# Editing a minibinder against a DUF1657 protein

Target, a DUF1657 domain-containing protein from Bacillaceae: MTVFANVQGTLANMKAIQAELSRYAQVSTDEKAKAIFHDCMIETIDIIDELQQRIEFMKAEELQYRKS

Starting minibinder, 83 residues: SPEAILALLQLSRSNILSSVAKLKRVDKAATAADAADEEASGKERRRQEPRKRARRSEIRSASRFARGIQRVIRLMEREIALD

The predicted pose of the binder on its target:
């Protein structure tokens, strides 16, 4: 599997994880559990942002090589 | 479930670490070849420098992703351990 494909798959996984963490942080009644889910969700924000930026960089590199 | 989230985090980290390991092996081989090859032309060395820089940037980026994922894993492990 290519590095690009790994980064794309990781981004998709992290987005799904962030959505589930946000849901658990909203619906959990245990205050400790809510805090942990919220902290996990916060940690994913920068990870997702960096993955997105890396994907855009890799797309820009690929376009430079387009020749038909 | 929290256990499913943890499993997906671990899989994601494992996939990123596999890419880091592959990139590190390529970088180690390229560095060893450069050090051993005193006959390589300056043209060939200039051609290799952008590729080495890009590869090392990917290693740094992917390593950062893996560390971030590990932090989330540790937080999730605490929640699961709360029973």

The site is largely helical. The binder's first helix follows the target from Val3 to Tyr24, while its second lies mainly along target Ala33 to Met58, a stretch of both nonpolar and charged side chains.

Every structure and outcome here comes from computation, not measurement. Each variant is compared with the parent, the best design so far, and its edits carry forward only if it ranks higher.

## p.Arg64Ala

Q: What happens when this second-helix arginine shrinks to alanine?

A: The variant ranks lower. Binder Arg64 forms a salt bridge with target Glu50, which alanine cannot do. The new complex is not modelled reliably, however, so the cause remains uncertain.

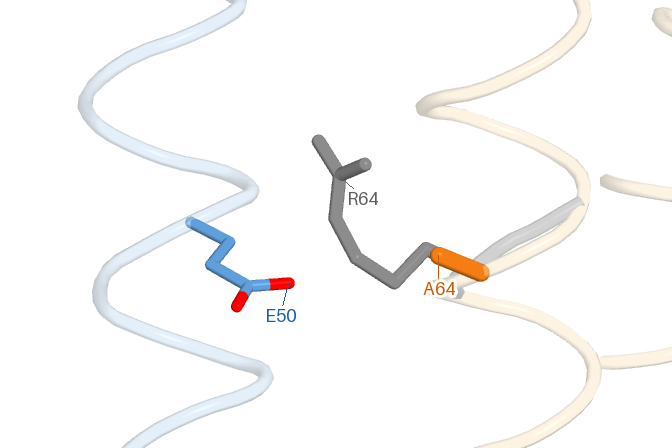
Binder p.Arg64Ala is shown by target Glu50, with the old side chain gray, the new one orange and the target's residues blue. Here and below, any dashes link polar atoms that lie close in one sampled model; some don't hold up in repeat predictions, and the text doesn't count them.

## p.Phe65Leu

Q: How does leucine compare with phenylalanine at the next position?

A: It is predicted to boost binding greatly, and this variant becomes the parent. Leucine keeps the ring's contacts with target Glu50 and Leu51 and adds Ile47. Binder Ile69 also reaches target Ile47, and binder Ser61 engages target Glu50 and Arg54. The smaller side chain may let the helices fit more closely.

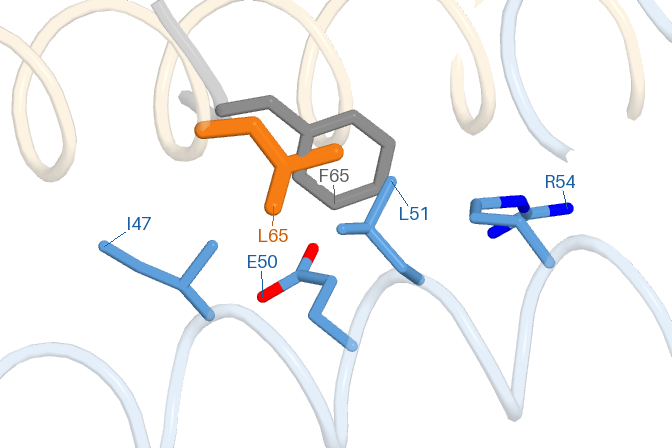
Binder p.Phe65Leu appears with target Ile47, Glu50, Leu51 and Arg54.

## p.Asn15Tyr

Q: What does tyrosine do in place of this first-helix asparagine?

A: It is expected to hurt badly. Binder Asn15 has a backbone hydrogen bond with target Asn6, whereas the variant has no dependable placement. Crowding by the ring is possible but unconfirmed.

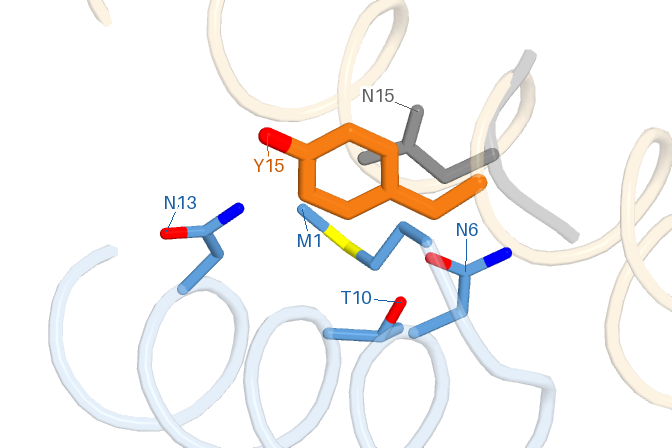
Binder p.Asn15Tyr is drawn with target Met1, Asn6, Thr10 and Asn13.

## p.Met76Val

Q: Can valine stand in for methionine late in the second helix?

A: The variant ranks far lower. Methionine rests against target Phe37 and Cys40, while valine only grazes target Leu21 and Cys40. It is probably too short to fill the space.

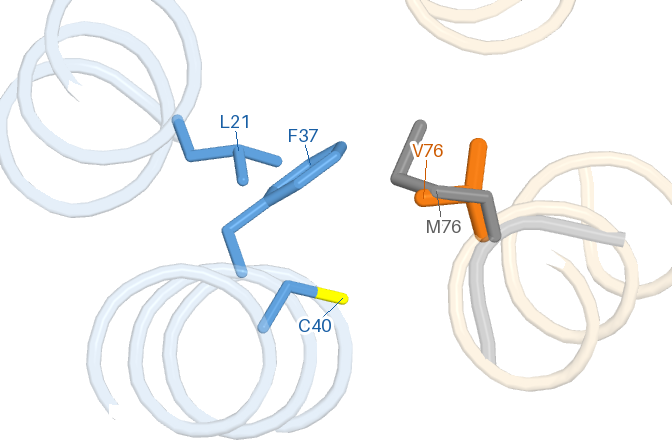
Target Leu21, Phe37 and Cys40 accompany binder p.Met76Val.

## p.Leu9Val

Q: What follows from shortening this first-helix leucine to valine?

A: A much weaker binder is expected. Leucine meets target Met14 and Ile17, but valine keeps only Ile17, which binder Ile5 stops touching. New contacts near the target's N-terminus apparently do not compensate.

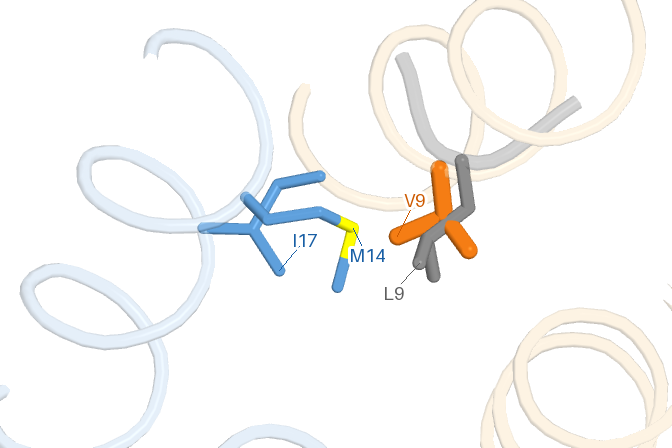
Binder p.Leu9Val is shown beside target Met14 and Ile17.

## p.Ile5Tyr and p.Asn15Ser

Q: How do tyrosine and serine fare together in the first helix?

A: The pair is predicted to diminish binding sharply. In the parent, Ile5 nestles among target Ile17, Glu20, Leu21 and Tyr24, and binder Asn15 bonds to target Asn6. The variant's arrangement is uncertain, and neither edit can be blamed alone.

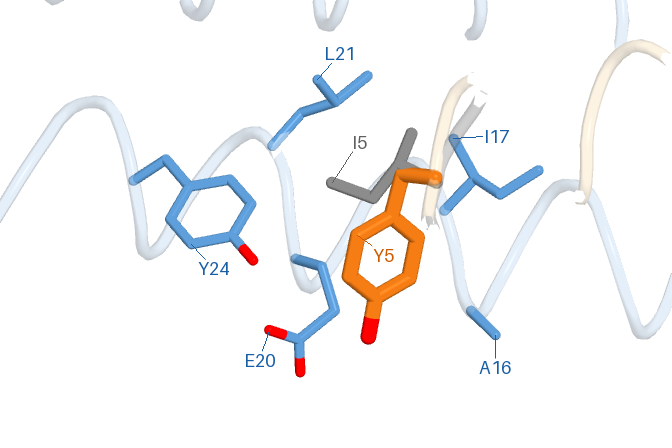
Binder p.Ile5Tyr appears with target Ile17, Glu20, Leu21 and Tyr24.

## p.Glu79Val

Q: What if this glutamate near the binder's C-terminus becomes valine?

A: The edit is expected to help and joins the parent. Both residues contact target Ala33, Ile36 and Phe37, a nonpolar patch that likely suits valine better than a charge. Binder Leu75 and Leu82 gain contacts nearby, although the first helix loses some.

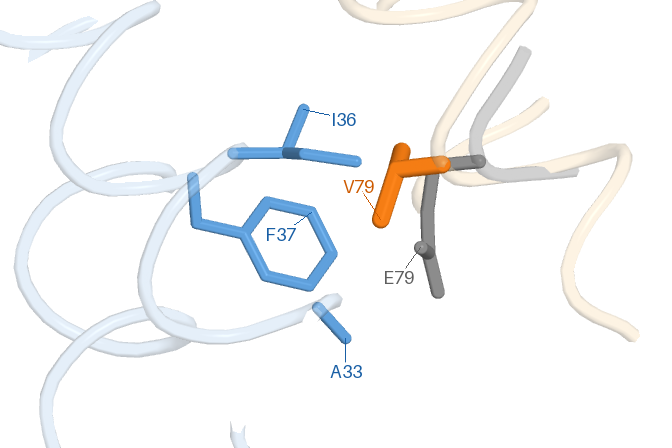
Target Ala33, Ile36 and Phe37 are drawn with binder p.Glu79Val.

## p.Ile5Tyr and p.Leu75Ile

Q: What comes of pairing the first-helix tyrosine with a second-helix isoleucine?

A: This variant ranks far lower. Binder Ile5 touches target Ile17 and Tyr24, and binder Leu75 touches target Ile36, Asp39 and Cys40, but their replacements cannot be placed reliably. Tyrosine is a suspect because both variants carrying it fall sharply, though it is never tested alone.

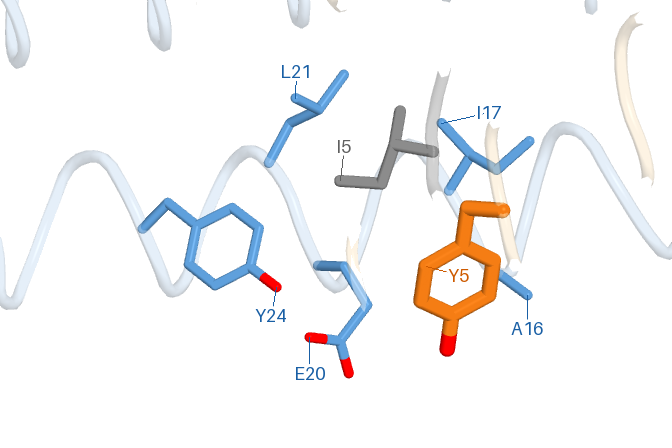
Binder p.Ile5Tyr is seen against target Ile17, Glu20, Leu21 and Tyr24.

## p.Ser1Met and p.Val79Ser

Q: How does an N-terminal methionine combine with serine at binder position 79?

A: Together they are expected to hurt. Binder residue 1 keeps its backbone hydrogen bond to target Tyr24. Binder Ser79 retains target Ile36 but loses Ala33 and Phe37, and binder Leu82 disengages. That lost packing is the likelier cause, although the edits are not separated.

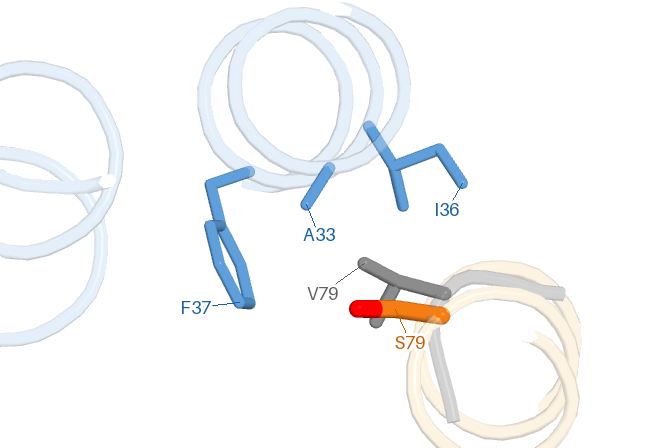
Binder p.Val79Ser appears beside target Ala33, Ile36 and Phe37.

## p.Met76Asn

Q: What is the effect of asparagine at binder position 76?

A: It is predicted to diminish binding greatly. Like valine, it loses methionine's contact with target Phe37 and merely brushes Leu21 and Cys40. Both polar and nonpolar replacements fall short, suggesting that reach matters.

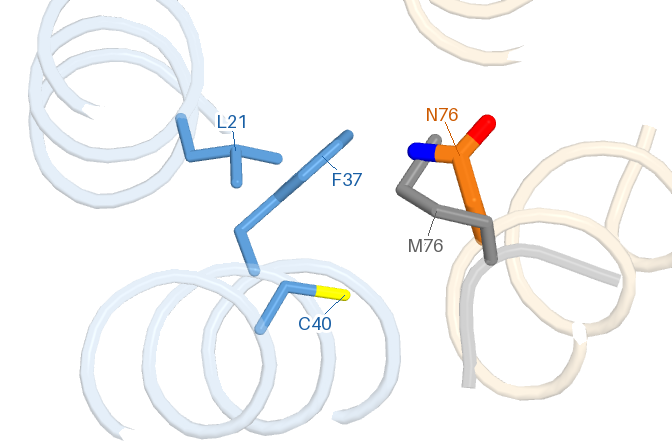
Binder p.Met76Asn is drawn with target Leu21, Phe37 and Cys40.

## p.Gly68Leu

Q: What happens when this second-helix glycine gains a leucine side chain?

A: The ranking hardly moves, so the parent stays. Glycine only skims target Ile47, while leucine lies against Asp46 and Ile47. Binder Ser61 loses its packing with target Arg54, perhaps offsetting the gain.

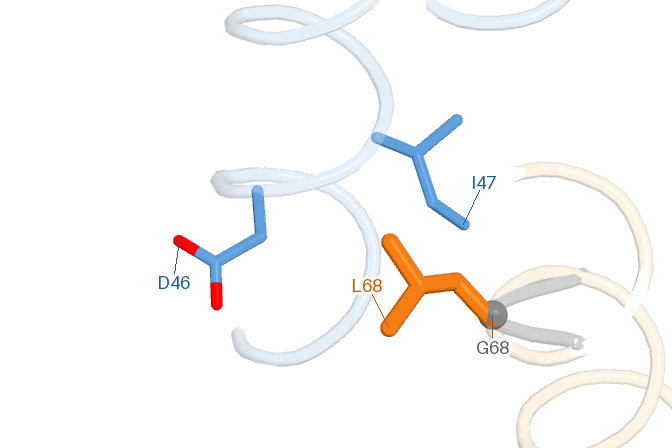
Target Asp46 and Ile47 accompany binder p.Gly68Leu.

## p.Glu58Trp

Q: How does tryptophan compare with this second-helix glutamate?

A: Predicted binding is about the same, and the edit is not kept. Tryptophan gives up the salt bridge to target Arg54 but still touches it, adding target Val3, Val7 and Met58. Nonpolar burial may roughly repay the lost charge pair.

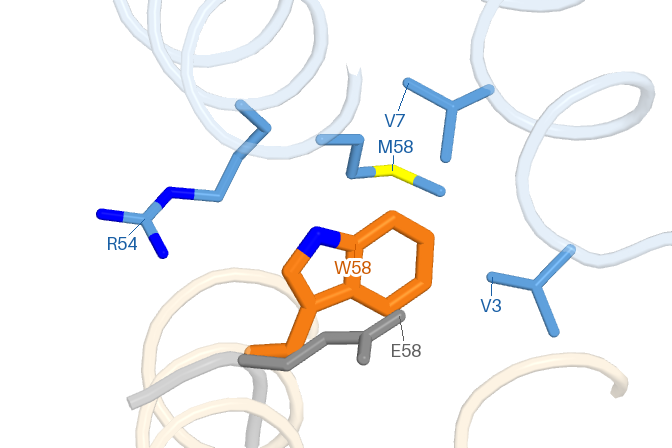
Binder p.Glu58Trp appears with target Val3, Val7, Arg54 and Met58.

## p.Leu75Val

Q: What does valine do in place of binder Leu75?

A: The variant is expected to be a far weaker binder. Leucine spans target Ile36, Asp39 and Cys40, whereas valine reaches only Cys40. Binder Val79 and Leu82 also lose target Ala33, so the smaller residue may loosen this end of the interface.

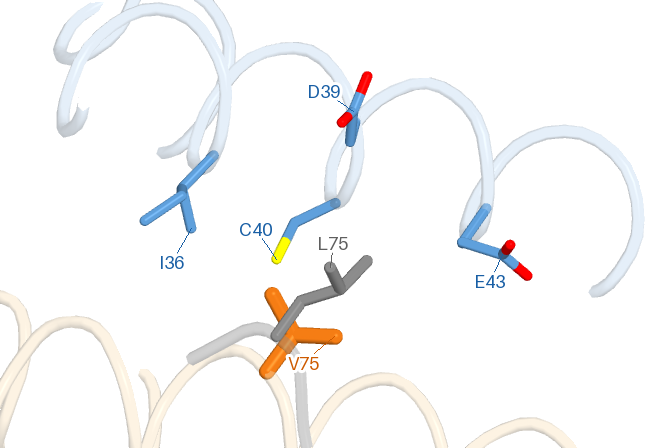
Binder p.Leu75Val is shown with target Ile36, Asp39, Cys40 and Glu43.

## p.Ala62Leu

Q: What if this mid-second-helix alanine grows into leucine?

A: The variant ranks higher and becomes the parent. Alanine has no consistent partner, while leucine lightly touches target Val3 and Val7. The first helix gains contacts with target Val3, Thr10 and Asn13. Leucine may help seat that helix, since its own contacts explain little.

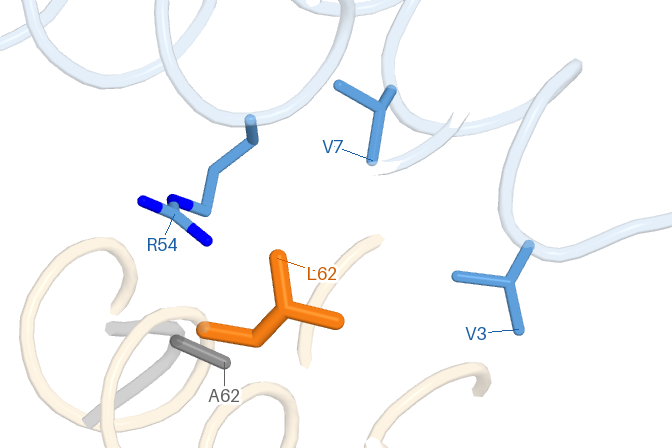
Target Val3, Val7 and Arg54 are drawn with binder p.Ala62Leu.

## p.Arg64Tyr

Q: How does tyrosine fare at binder position 64?

A: It ranks about level, so arginine stays. The salt bridge to target Glu50 disappears with no lasting contact in its place. That bridge seems dispensable in this parent, and its loss alone may not explain the earlier alanine result.

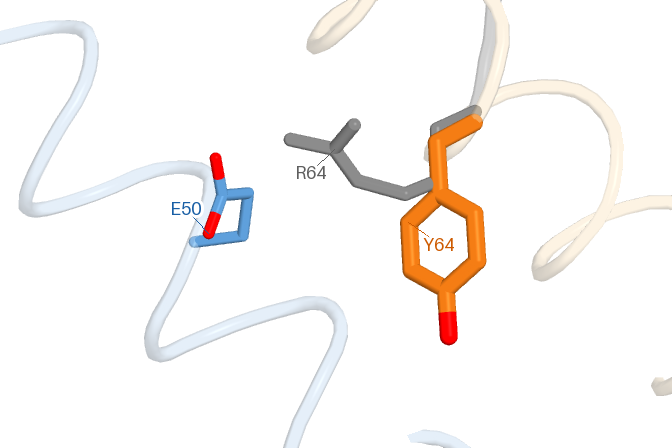
Binder p.Arg64Tyr appears beside target Glu50.

## p.Pro50Arg and p.Glu58Thr

Q: What do arginine and threonine do together in the second helix?

A: They are predicted to boost binding, and both carry forward. Where proline grazes target Tyr65, arginine forms a salt bridge with target Glu61 and touches Gln64. Binder Glu58 only brushes target Met58 in this parent, whereas threonine hydrogen-bonds to target Arg54. Binder Arg51 also pairs with target Glu61 and Glu62. Charge matching and removing a helix-straining proline could contribute, but neither edit is isolated.

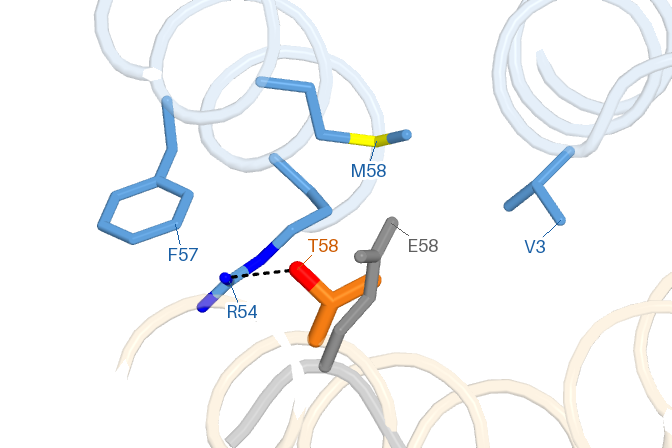
Binder p.Glu58Thr is shown with target Val3, Arg54, Phe57 and Met58.

## p.Arg71Lys and p.Leu75Ile

Q: What follows from placing lysine and isoleucine a helical turn apart?

A: Little change in binding is expected, and the parent remains. Lysine preserves arginine's salt bridge to target Glu43, while isoleucine keeps target Cys40 but loses Asp39. Isoleucine branches near the backbone as valine does, so valine's penalty here may reflect size more than branching.

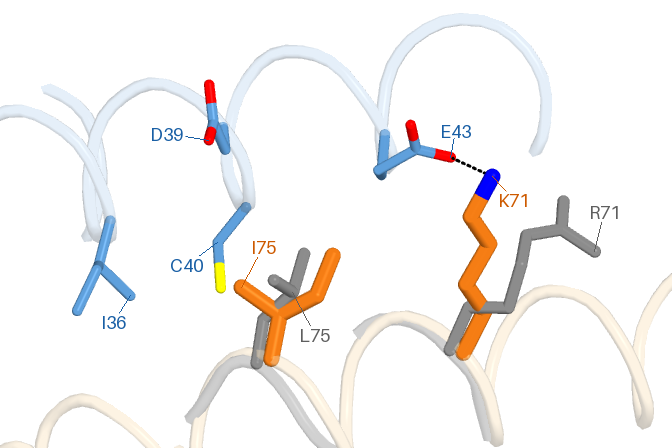
Binder p.Arg71Lys and p.Leu75Ile appear with target Ile36, Asp39, Cys40 and Glu43.

## p.Leu23Val

Q: Can valine substitute for this leucine late in the first helix?

A: The variant ranks about the same and is not adopted. Either residue touches target Val3. Binder Arg51 loses its salt bridges and binder Leu62 loses target Val7, changes the ranking does not reflect.

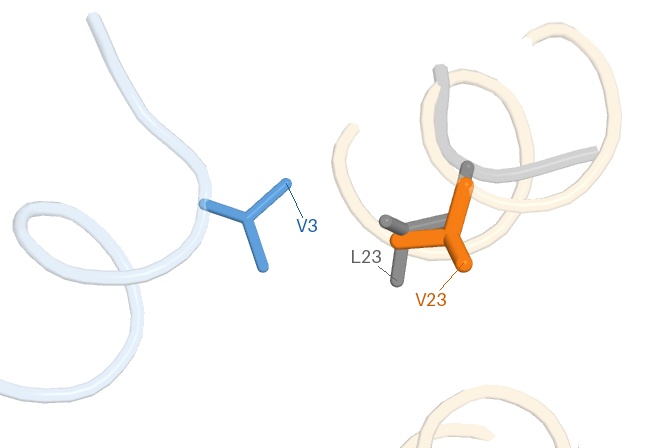
Binder p.Leu23Val is drawn beside target Val3.

## The design with p.Pro50Arg, p.Glu58Thr, p.Ala62Leu, p.Phe65Leu and p.Glu79Val

The best design overall ranks far higher than the start and has a confidently predicted interface.

Its sequence: SPEAILALLQLSRSNILSSVAKLKRVDKAATAADAADEEASGKERRRQERRKRARRSTIRSLSRLARGIQRVIRLMERVIALD

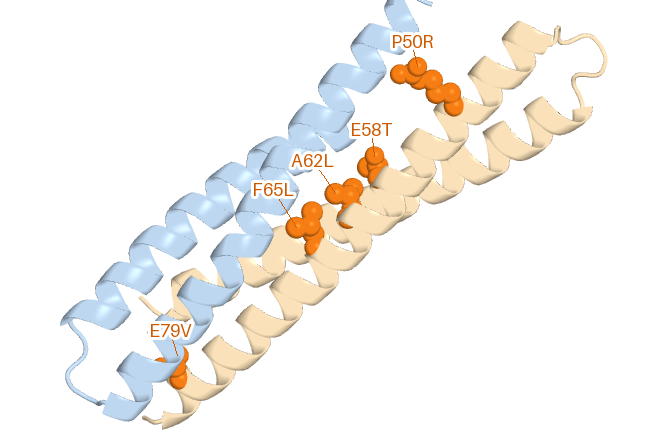
The final complex shows the target in pale blue and the binder in pale orange, with side chains changed from the start as orange spheres.

## What this target wants

The predictions favor well-fitted nonpolar side chains along the binder's second helix: leucine at 65 against target Ile47 and Leu51, long methionine at 76 against target Phe37 and Cys40, and valine at 79 on target Ala33, Ile36 and Phe37. They also favor leucine at binder position 62 and a leucine-sized residue at 75. In the first helix, they support keeping Leu9 against target Met14 and Ile17, and probably binder Ile5.

Polar residues appear to suit the target's charged end, with binder Arg50 and Thr58 favored as a pair opposite target Glu61 and Arg54. The predictions argue against shortening binder residues 9, 75 or 76, alanine at 64, tyrosine at 15 and glutamate at 79. Tyrosine at 5 and serine at 79 also look unfavorable, though each appears only alongside another edit.